Substitutions in a minibinder against a Streptomyces transferase

The target, a 4'-phosphopantetheinyl transferase superfamily protein from an unclassified Streptomyces: MAEDVSDAPGDESVLSPAERALIAAALPERRDQFAAGRGCARRAMELLGEEPGPVPADATGAPVWPSGLVGSITHCRGYRAAVLARRADITALGIDAEPNLGLRDGVLELVSSAGERARLRELAALLTHVRVDRLLFSAKEAAYKAWYPLHGIRLGFRDAELTLSGRVCGNGAGGSGNVAEGTFRVRPSERSGAAREFRHEVLHGRWAVRDFLILTAVALE

The starting binder, 67 residues long: MTLKELEILLYFLKDNYNIKSFDVYEKGDLFLVTLYGEKETEDGKEEFSENHIVSKDNPEEIIWYFK

Co-folded model of the target and the binder:
């Protein structure tokens, strides 16, 4: 995984013409985040022993990786990252980064079931330094990023039900140590359609909180 | 998804990204979304816009471009 813990504008000069075309009409912050994320992707290729190169996007905006690679890109204020693996080792990857801040009123209800919310309230009692609503949102983003390349179908937030668990870490490690960490499972919701095709597949994920940053990841071997 | 639900998601984007304002126009099974931003430049404030077409069936798509 290649990380960039900053708000520095991404370097658009290293982007290919195809990548620059994707952001030609984007707002300045989106251009900066895109360029920074693609910089992380190039560094992750180097770490994997691959030639760094362009990462265009498909019609939905999802990154298109070089043949034989799978990967995921994420960013939020103060943080960008990319993770890559060889398709021979990892079938699907998804990552997400979020600030450890509560969601705006109304968002949680849009992205969760009543059952998920009840379990989140129980989890919140154990994890007083974690915004569990944002954690659920981030876990769903990571799951959907892994799901999409497997099936070619974008899931909505209401198409899957997540079960999260975790613990508070000790007094934390110095520097980038986690203050809390855990796991989650992704199951189809009881909604018709996509849930029927999804019903026999369960994805597994991991989450961690570092200071003010939530990180979530899904990997299917 | 309703226009009100899409607006909740757009306000969420505004909270988390440097978006000044937005306009939404509903047309059939689609929402036409314009996001507005500004940036300080050598010549003062410059204004920018970004356009999206969002399906009423999958309004979460708007978040996908920022994630």
């Amino acid at each position: 995984m290649a990380e960039d813990v900053s708000d520095a504008p991404g370097d658009e000069s290293v982007l290919s013409p195809a990548e620059r075309a994707l952001i030609a009409a984007a707002l300045p912050e989106r251009r900066d985040q895109f360029a920074a994320g693609r910089g992380c992707a190039r560094r992750a290729m180097e770490l994997l022993g691959e030639e760094p190169g362009p990462v265009p996007a498909d019609a939905t905006g999802a990154p298109v990786w070089p043949s034989g690679l799978v990967g995921s890109i994420t960013h939020c204020r103060g943080y960008r990252a990319a993770v890559l693996a060889r398709r021979a080792d990892i079938t699907a990857l998804g990552i997400d980064a979020e600030p450890n801040l509560g969601l705006r009123d109304g968002v949680l209800e849009l992205v969760s079931s009543a059952g998920e919310r009840a379990r989140l309230r129980e989890l919140a009692a154990l994890l007083t330094h974690v915004r569990v609503d944002r954690l659920l949102f981030s876990a769903k983003e990571a799951a959907y990023k892994a799901w999409y390349p497997l099936h070619g179908i974008r899931l909505g937030f209401r198409d899957a039900e997540l079960t999260l668990s975790g613990r508070v870490c000790g007094n934390g490690a110095g520097g980038s140590g986690n203050v809390a960490e855990g796991t989650f499972r992704v199951r189809p919701s009881e909604r018709s359609g996509a849930a029927r095709e999804f019903r026999h597949e369960v994805l597994h994920g991991r989450w961690a909180v570092r200071d003010f940053l939530i990180l979530t990841a899904v990997a299917l071997e | 998804m309703t226009l009100k639900e899409l607006e909740i998601l757009l306000y969420f984007l505004k909270d988390n990204y440097n978006i000044k304002s937005f306009d939404v126009y509903e047309k059939g099974d689609l929402f036409l979304v314009t996001l507005y931003g500004e940036k300080e430049t050598e010549d003062g404030k410059e204004e920018f816009s970004e356009n999206h077409i969002v399906s009423k069936d999958n309004p979460e798509e708007i978040i996908w471009y920022f994630k």

The binder's first helix lay against a largely nonpolar target patch of Leu103, Val107, Leu110 and Phe137, flanked by Arg104 and Arg134. Its strands met the target's Ala26 to Arg30, while its second helix and tail reached target residues including Glu141, Tyr144, Arg154 and Phe157. All structures and binding outcomes here were computational estimates, and none was measured. Each step altered the working design, the best binder up to that point.

1. Tyrosine 17 to phenylalanine was paired with tryptophan 64 to phenylalanine. Tyr17 had rested on the target's Glu29, while Trp64 hydrogen-bonded to the target's Thr60 backbone and lay against Tyr144, Lys145 and Arg154. The pair was predicted to diminish binding sharply, leaving no reliable placement. Both substitutions removed a hydrogen-bonding group, but their effects could not be separated.

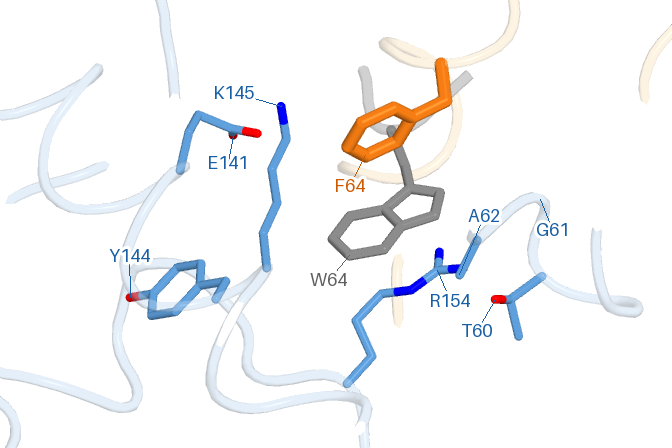
Tryptophan 64 to phenylalanine, overlaid on the earlier pose near target Thr60, Tyr144 and Arg154, with the old side chain gray, the new orange and the target blue. Throughout, dashed lines are the polar contacts of just the one model drawn; the discussion ignores those that don't recur across predictions.

2. This step changed phenylalanine 12 to glutamine, isoleucine 19 to leucine, tyrosine 36 to threonine and lysine 67 to methionine. Phe12 had sat in the target's nonpolar patch, Ile19 and Tyr36 grazed its Leu27, and Lys67 formed salt bridges with its Asp96 and Glu98. The modelled interface deteriorated severely and could not be located with confidence. Losing either the aromatic ring or the positive charge might explain this.

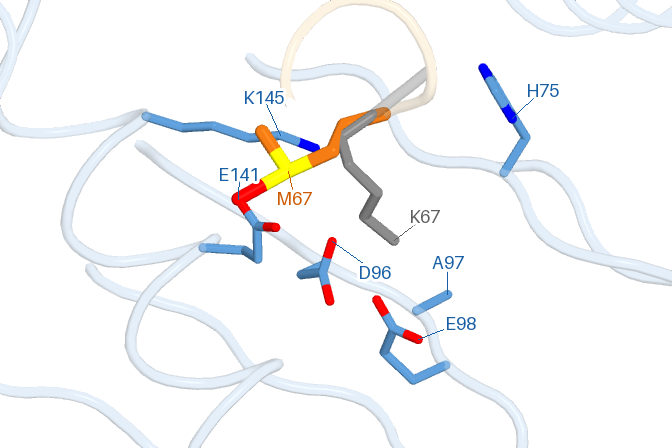
Lysine 67 to methionine near target Asp96, Glu98 and Glu141.

3. Tyrosine 17 to aspartate accompanied phenylalanine 66 to histidine. The old rings had leaned on the target's Glu29 and Arg30, respectively. By the model, the variant was far less likely to bind and had no dependable pose. Aspartate may have been repelled by Glu29, though it was not tested alone.

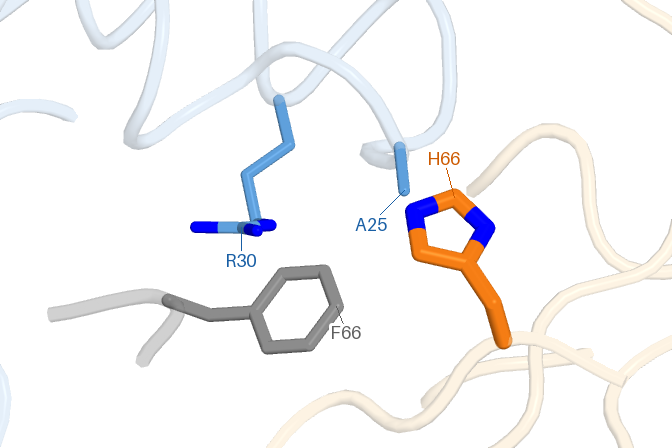
Phenylalanine 66 to histidine, overlaid on the earlier pose near target Ala25 and Arg30.

4. The substitutions were isoleucine 8 to valine, leucine 35 to aspartate, phenylalanine 48 to valine and glutamate 50 to serine. On the target, Ile8 had touched Gly106, Val107 and Leu110, Leu35 brushed Leu27, Phe48 covered Pro28, and Glu50 paired with Arg30. The set was computed to be highly unfavorable, with no credible complex. Shorter side chains probably left gaps at the interface.

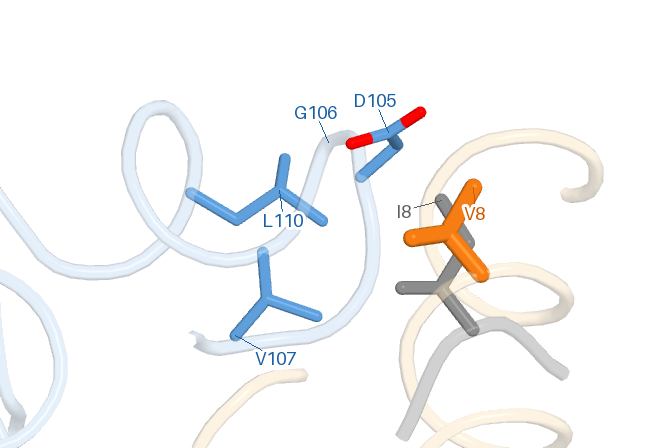
Isoleucine 8 to valine near target Gly106, Val107 and Leu110.

5. Leucine 9 to tyrosine, asparagine 16 to aspartate, glutamate 60 to phenylalanine and glutamate 61 to aspartate came together. Leu9 had met the target's Leu110, Asn16 hydrogen-bonded to its Arg134, Glu60 to its Phe157 backbone, and Glu61 skimmed its Arg154. Predicted binding diminished greatly. With no trustworthy pose, the cause stayed unclear.

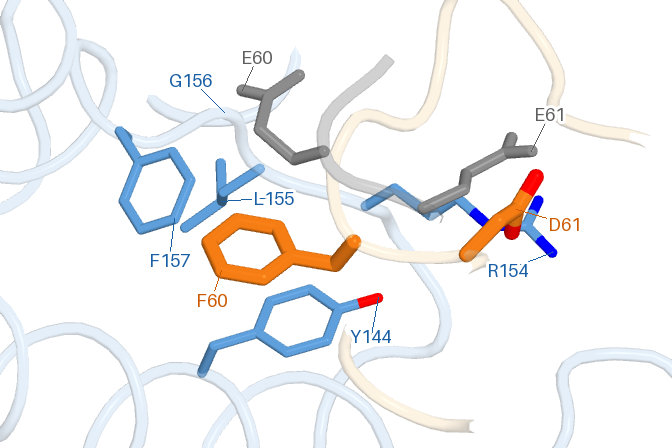
Glutamate 60 to phenylalanine and glutamate 61 to aspartate near target Arg154 and Phe157.

6. Tryptophan 64 to histidine replaced only the large ring that lay against the target's Tyr144, Lys145 and Arg154. The modelled interface improved, and this became the working design. His64 kept the Tyr144 contact and hydrogen-bonded to the target's Glu141, suggesting that a compact polar ring suited this acidic neighbor. The binder's Asn58 and Ile63 also reached the target's Arg154 and Phe137, respectively, although Glu60 lost its hydrogen bond.

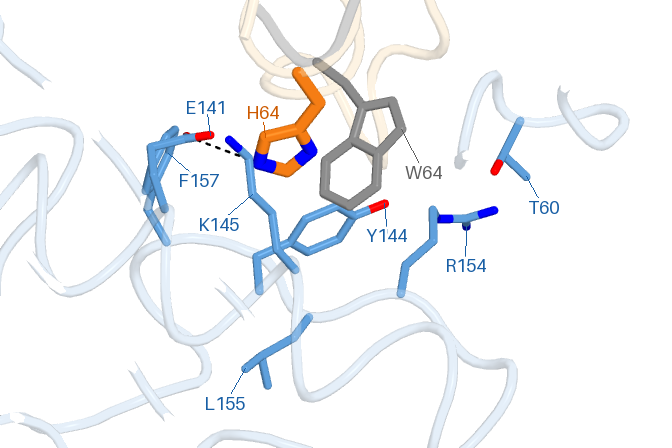
Tryptophan 64 to histidine near target Glu141 and Tyr144.

7. Next came glutamate 5 to valine, glutamate 50 to tryptophan, isoleucine 63 to tryptophan and tyrosine 65 to glutamine. On the target, Glu5 had contacted Leu110, Glu50 Ala26 and Leu27, Ile63 Phe137, and Tyr65 Arg30. Together they were computed to be strongly unfavorable, and the binder's position became uncertain. The bulky tryptophans may have crowded the interface.

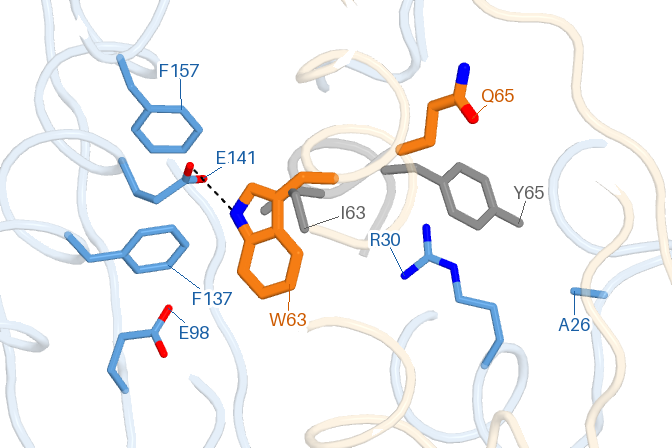
Isoleucine 63 to tryptophan and tyrosine 65 to glutamine near target Arg30 and Phe137.

8. Histidine 64 to phenylalanine altered the residue that hydrogen-bonded to the target's Glu141 and touched its Tyr144. This was predicted to diminish binding. Phe64 still met Tyr144, and the binder's Glu60 regained its hydrogen bond, but the link to Glu141 vanished. Neither phenylalanine nor tryptophan made that link, which plausibly explained the advantage of histidine.

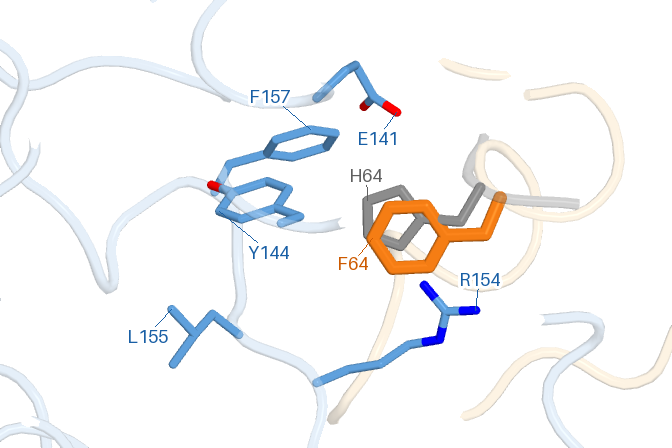
Histidine 64 to phenylalanine near target Glu141 and Tyr144.

9. Asparagine 16 to tryptophan joined glycine 37 to leucine, glutamate 50 to tryptophan and phenylalanine 66 to histidine. Asn16 had hydrogen-bonded to the target's Arg134, Gly37 and Glu50 lay by its Leu27, and the Phe66 backbone bonded to its His75. The model rated binding far less likely and found no convincing arrangement. Added bulk was a possible cause.

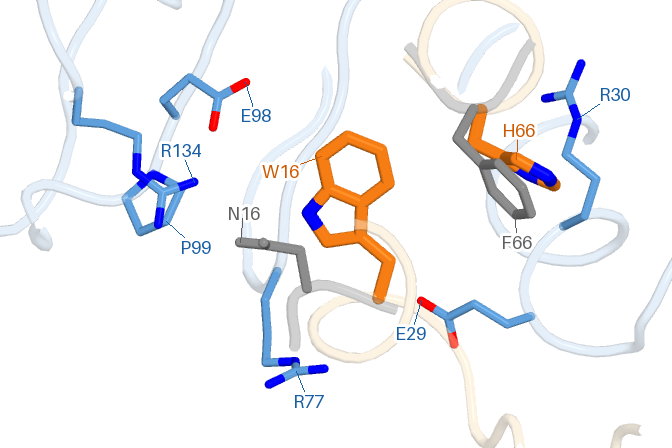
Asparagine 16 to tryptophan and phenylalanine 66 to histidine, overlaid on the earlier pose near target Arg30 and Arg134.

10. Phenylalanine 66 to tyrosine added a hydroxyl to the residue whose backbone bonded to the target's His75. Predicted binding was essentially unchanged, so the working design kept Phe66. Tyr66 preserved that bond and touched the target's Arg30, but the hydroxyl apparently contributed little.

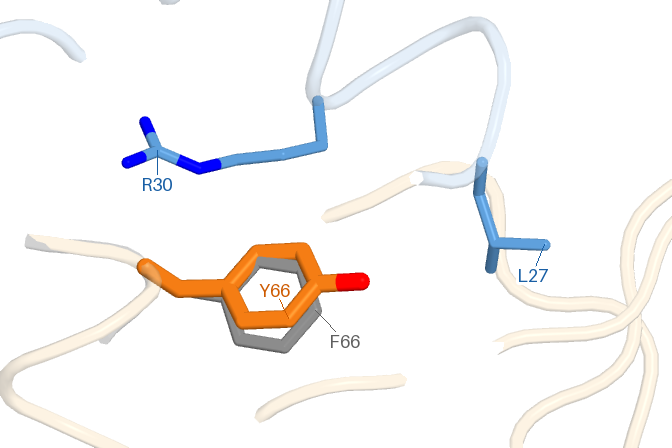
Phenylalanine 66 to tyrosine near target Leu27 and Arg30.

11. This step combined leucine 35 to proline, phenylalanine 48 to methionine, serine 49 to threonine and tyrosine 65 to isoleucine. Leu35 and Ser49 had lightly touched the target's Leu27, Phe48 its Pro28 more firmly, and Tyr65 its Arg30. The modelled interface deteriorated drastically, without a reliable pose. Proline, which lacks a backbone hydrogen-bond donor, may have disturbed the binder's sheet.

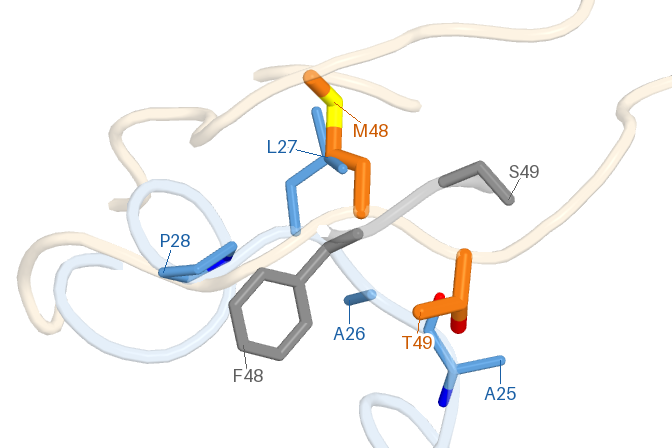
Phenylalanine 48 to methionine and serine 49 to threonine, overlaid on the earlier pose near target Leu27 and Pro28.

12. Glutamate 50 to isoleucine changed a strand residue lying along the target's Ala26 and Leu27. The substitution was computed to be unfavorable. Ile50 held Leu27 but lost Ala26, while the binder's Phe12 gained contact with the target's Arg104. Glutamate's longer, polar side chain probably fitted this loop better.

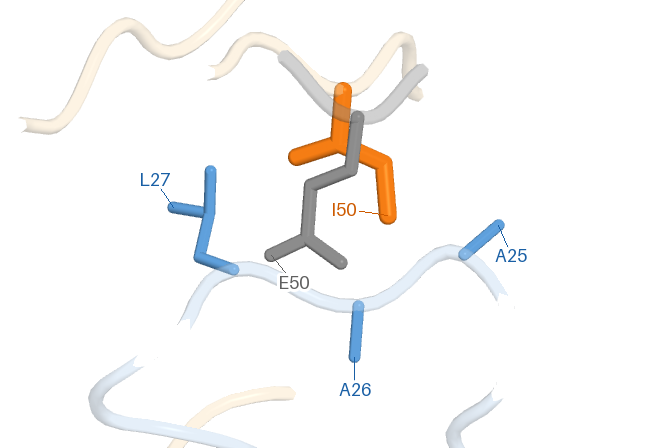
Glutamate 50 to isoleucine near target Ala26 and Leu27.

13. Asparagine 16 to glutamate was made with asparagine 58 to histidine. Asn16 had hydrogen-bonded to the target's Arg134, and Asn58 rested on its Arg154. The pair was predicted to boost binding, and both entered the working design. Glu16 formed a salt bridge with Arg134, despite nearing the target's like-charged Glu98. His58 stayed on Arg154, which gained a salt bridge from the binder's Glu61. Better charge pairing was a likely reason, though neither substitution was isolated.

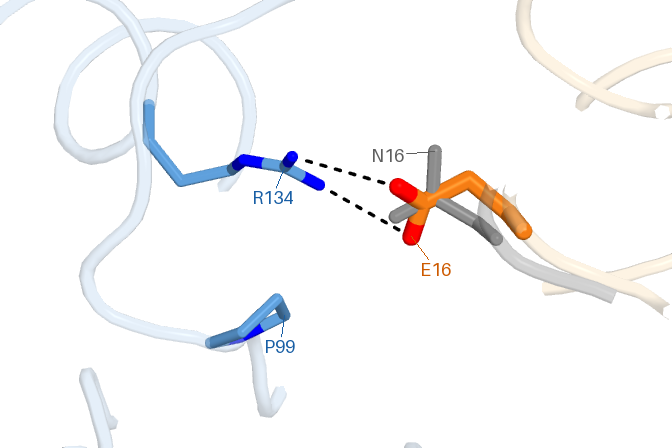
Asparagine 16 to glutamate near target Pro99 and Arg134.

14. Isoleucine 8 to leucine, tyrosine 11 to aspartate, glutamate 38 to leucine and histidine 58 to glutamate were tried together. On the target, Ile8 had met Gly106, Val107 and Leu110, Tyr11 Arg104, Glu38 the fringe of Pro28, and His58 Arg154. Binding became far less likely, by the model. Yet those contacts persisted, Leu8 also reached Arg104, and Glu58 formed a salt bridge with Arg154. The contacts did not explain the decline.

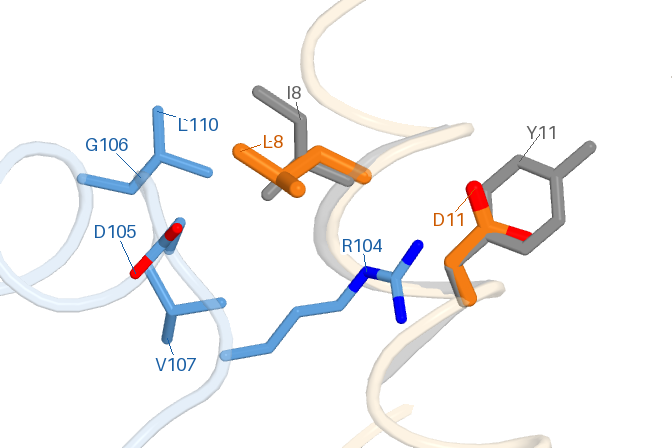
Isoleucine 8 to leucine and tyrosine 11 to aspartate near target Arg104, Val107 and Leu110.

15. Tyrosine 17 to asparagine came with glycine 37 to alanine, phenylalanine 48 to histidine and glutamate 60 to tyrosine. On the target, Tyr17 had grazed Glu29 and His75, Gly37 brushed Leu27, Phe48 covered Pro28, and Glu60 lay against Gly156 and Phe157. The modelled interface improved, and all four were kept. Asn17 remained marginal, His48 stayed on Pro28, and Ala37 and the binder's Ile19 settled against Leu27. Tyr60 retained the old contacts and reached the target's Leu110, hydrogen-bonding to its backbone. This added packing may have outweighed the binder's Lys67 losing its salt bridge to the target's Asp96, but no single substitution could be credited.

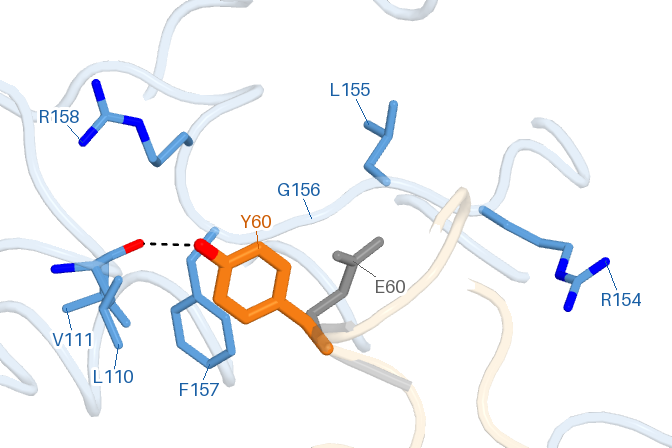
Glutamate 60 to tyrosine near target Leu110, Gly156 and Phe157.

The best design carried the substitutions from steps 6, 13 and 15. It had a confidently modelled interface and was predicted to bind far better than the starting binder.

Its sequence: MTLKELEILLYFLKDENNIKSFDVYEKGDLFLVTLYAEKETEDGKEEHSENHIVSKDHPYEIIHYFK

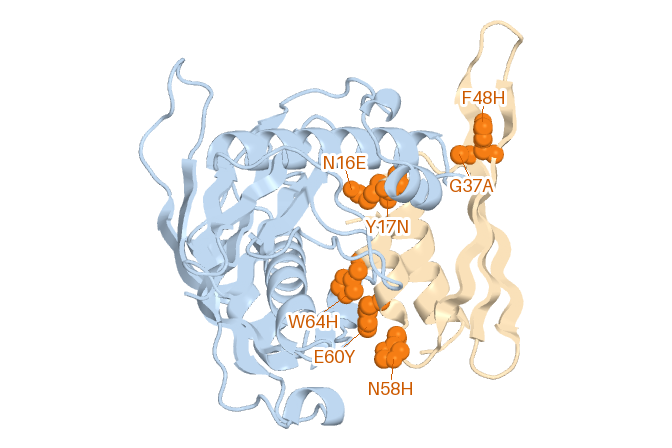
The final complex, with the target pale blue, the binder pale orange and side chains differing from the start as orange spheres.

For this target, the predictions favored nonpolar binder residues at 8, 9, 12 and 63 against the patch around Val107, Leu110 and Phe137. They favored acidic binder residues at 15, 16 and 61 facing the target's Arg104, Arg134 and Arg154, with Lys67 answering its Glu98. Binder Tyr60 spanned the target's Leu110 and Phe157, Ala37 and His48 met its Leu27 and Pro28, and aromatic rings at 65 and 66 lay on its Arg30. These preferences rested on retained contacts or grouped substitutions.

Single substitutions gave firmer evidence. They favored binder His64, hydrogen-bonded to the target's Glu141, over tryptophan or phenylalanine, and binder Glu50 over isoleucine, while position 66 tolerated phenylalanine or tyrosine. More tentatively, the predictions argued against tryptophan at binder positions 16, 50 or 63, proline in a strand, and shortening several contacting side chains at once.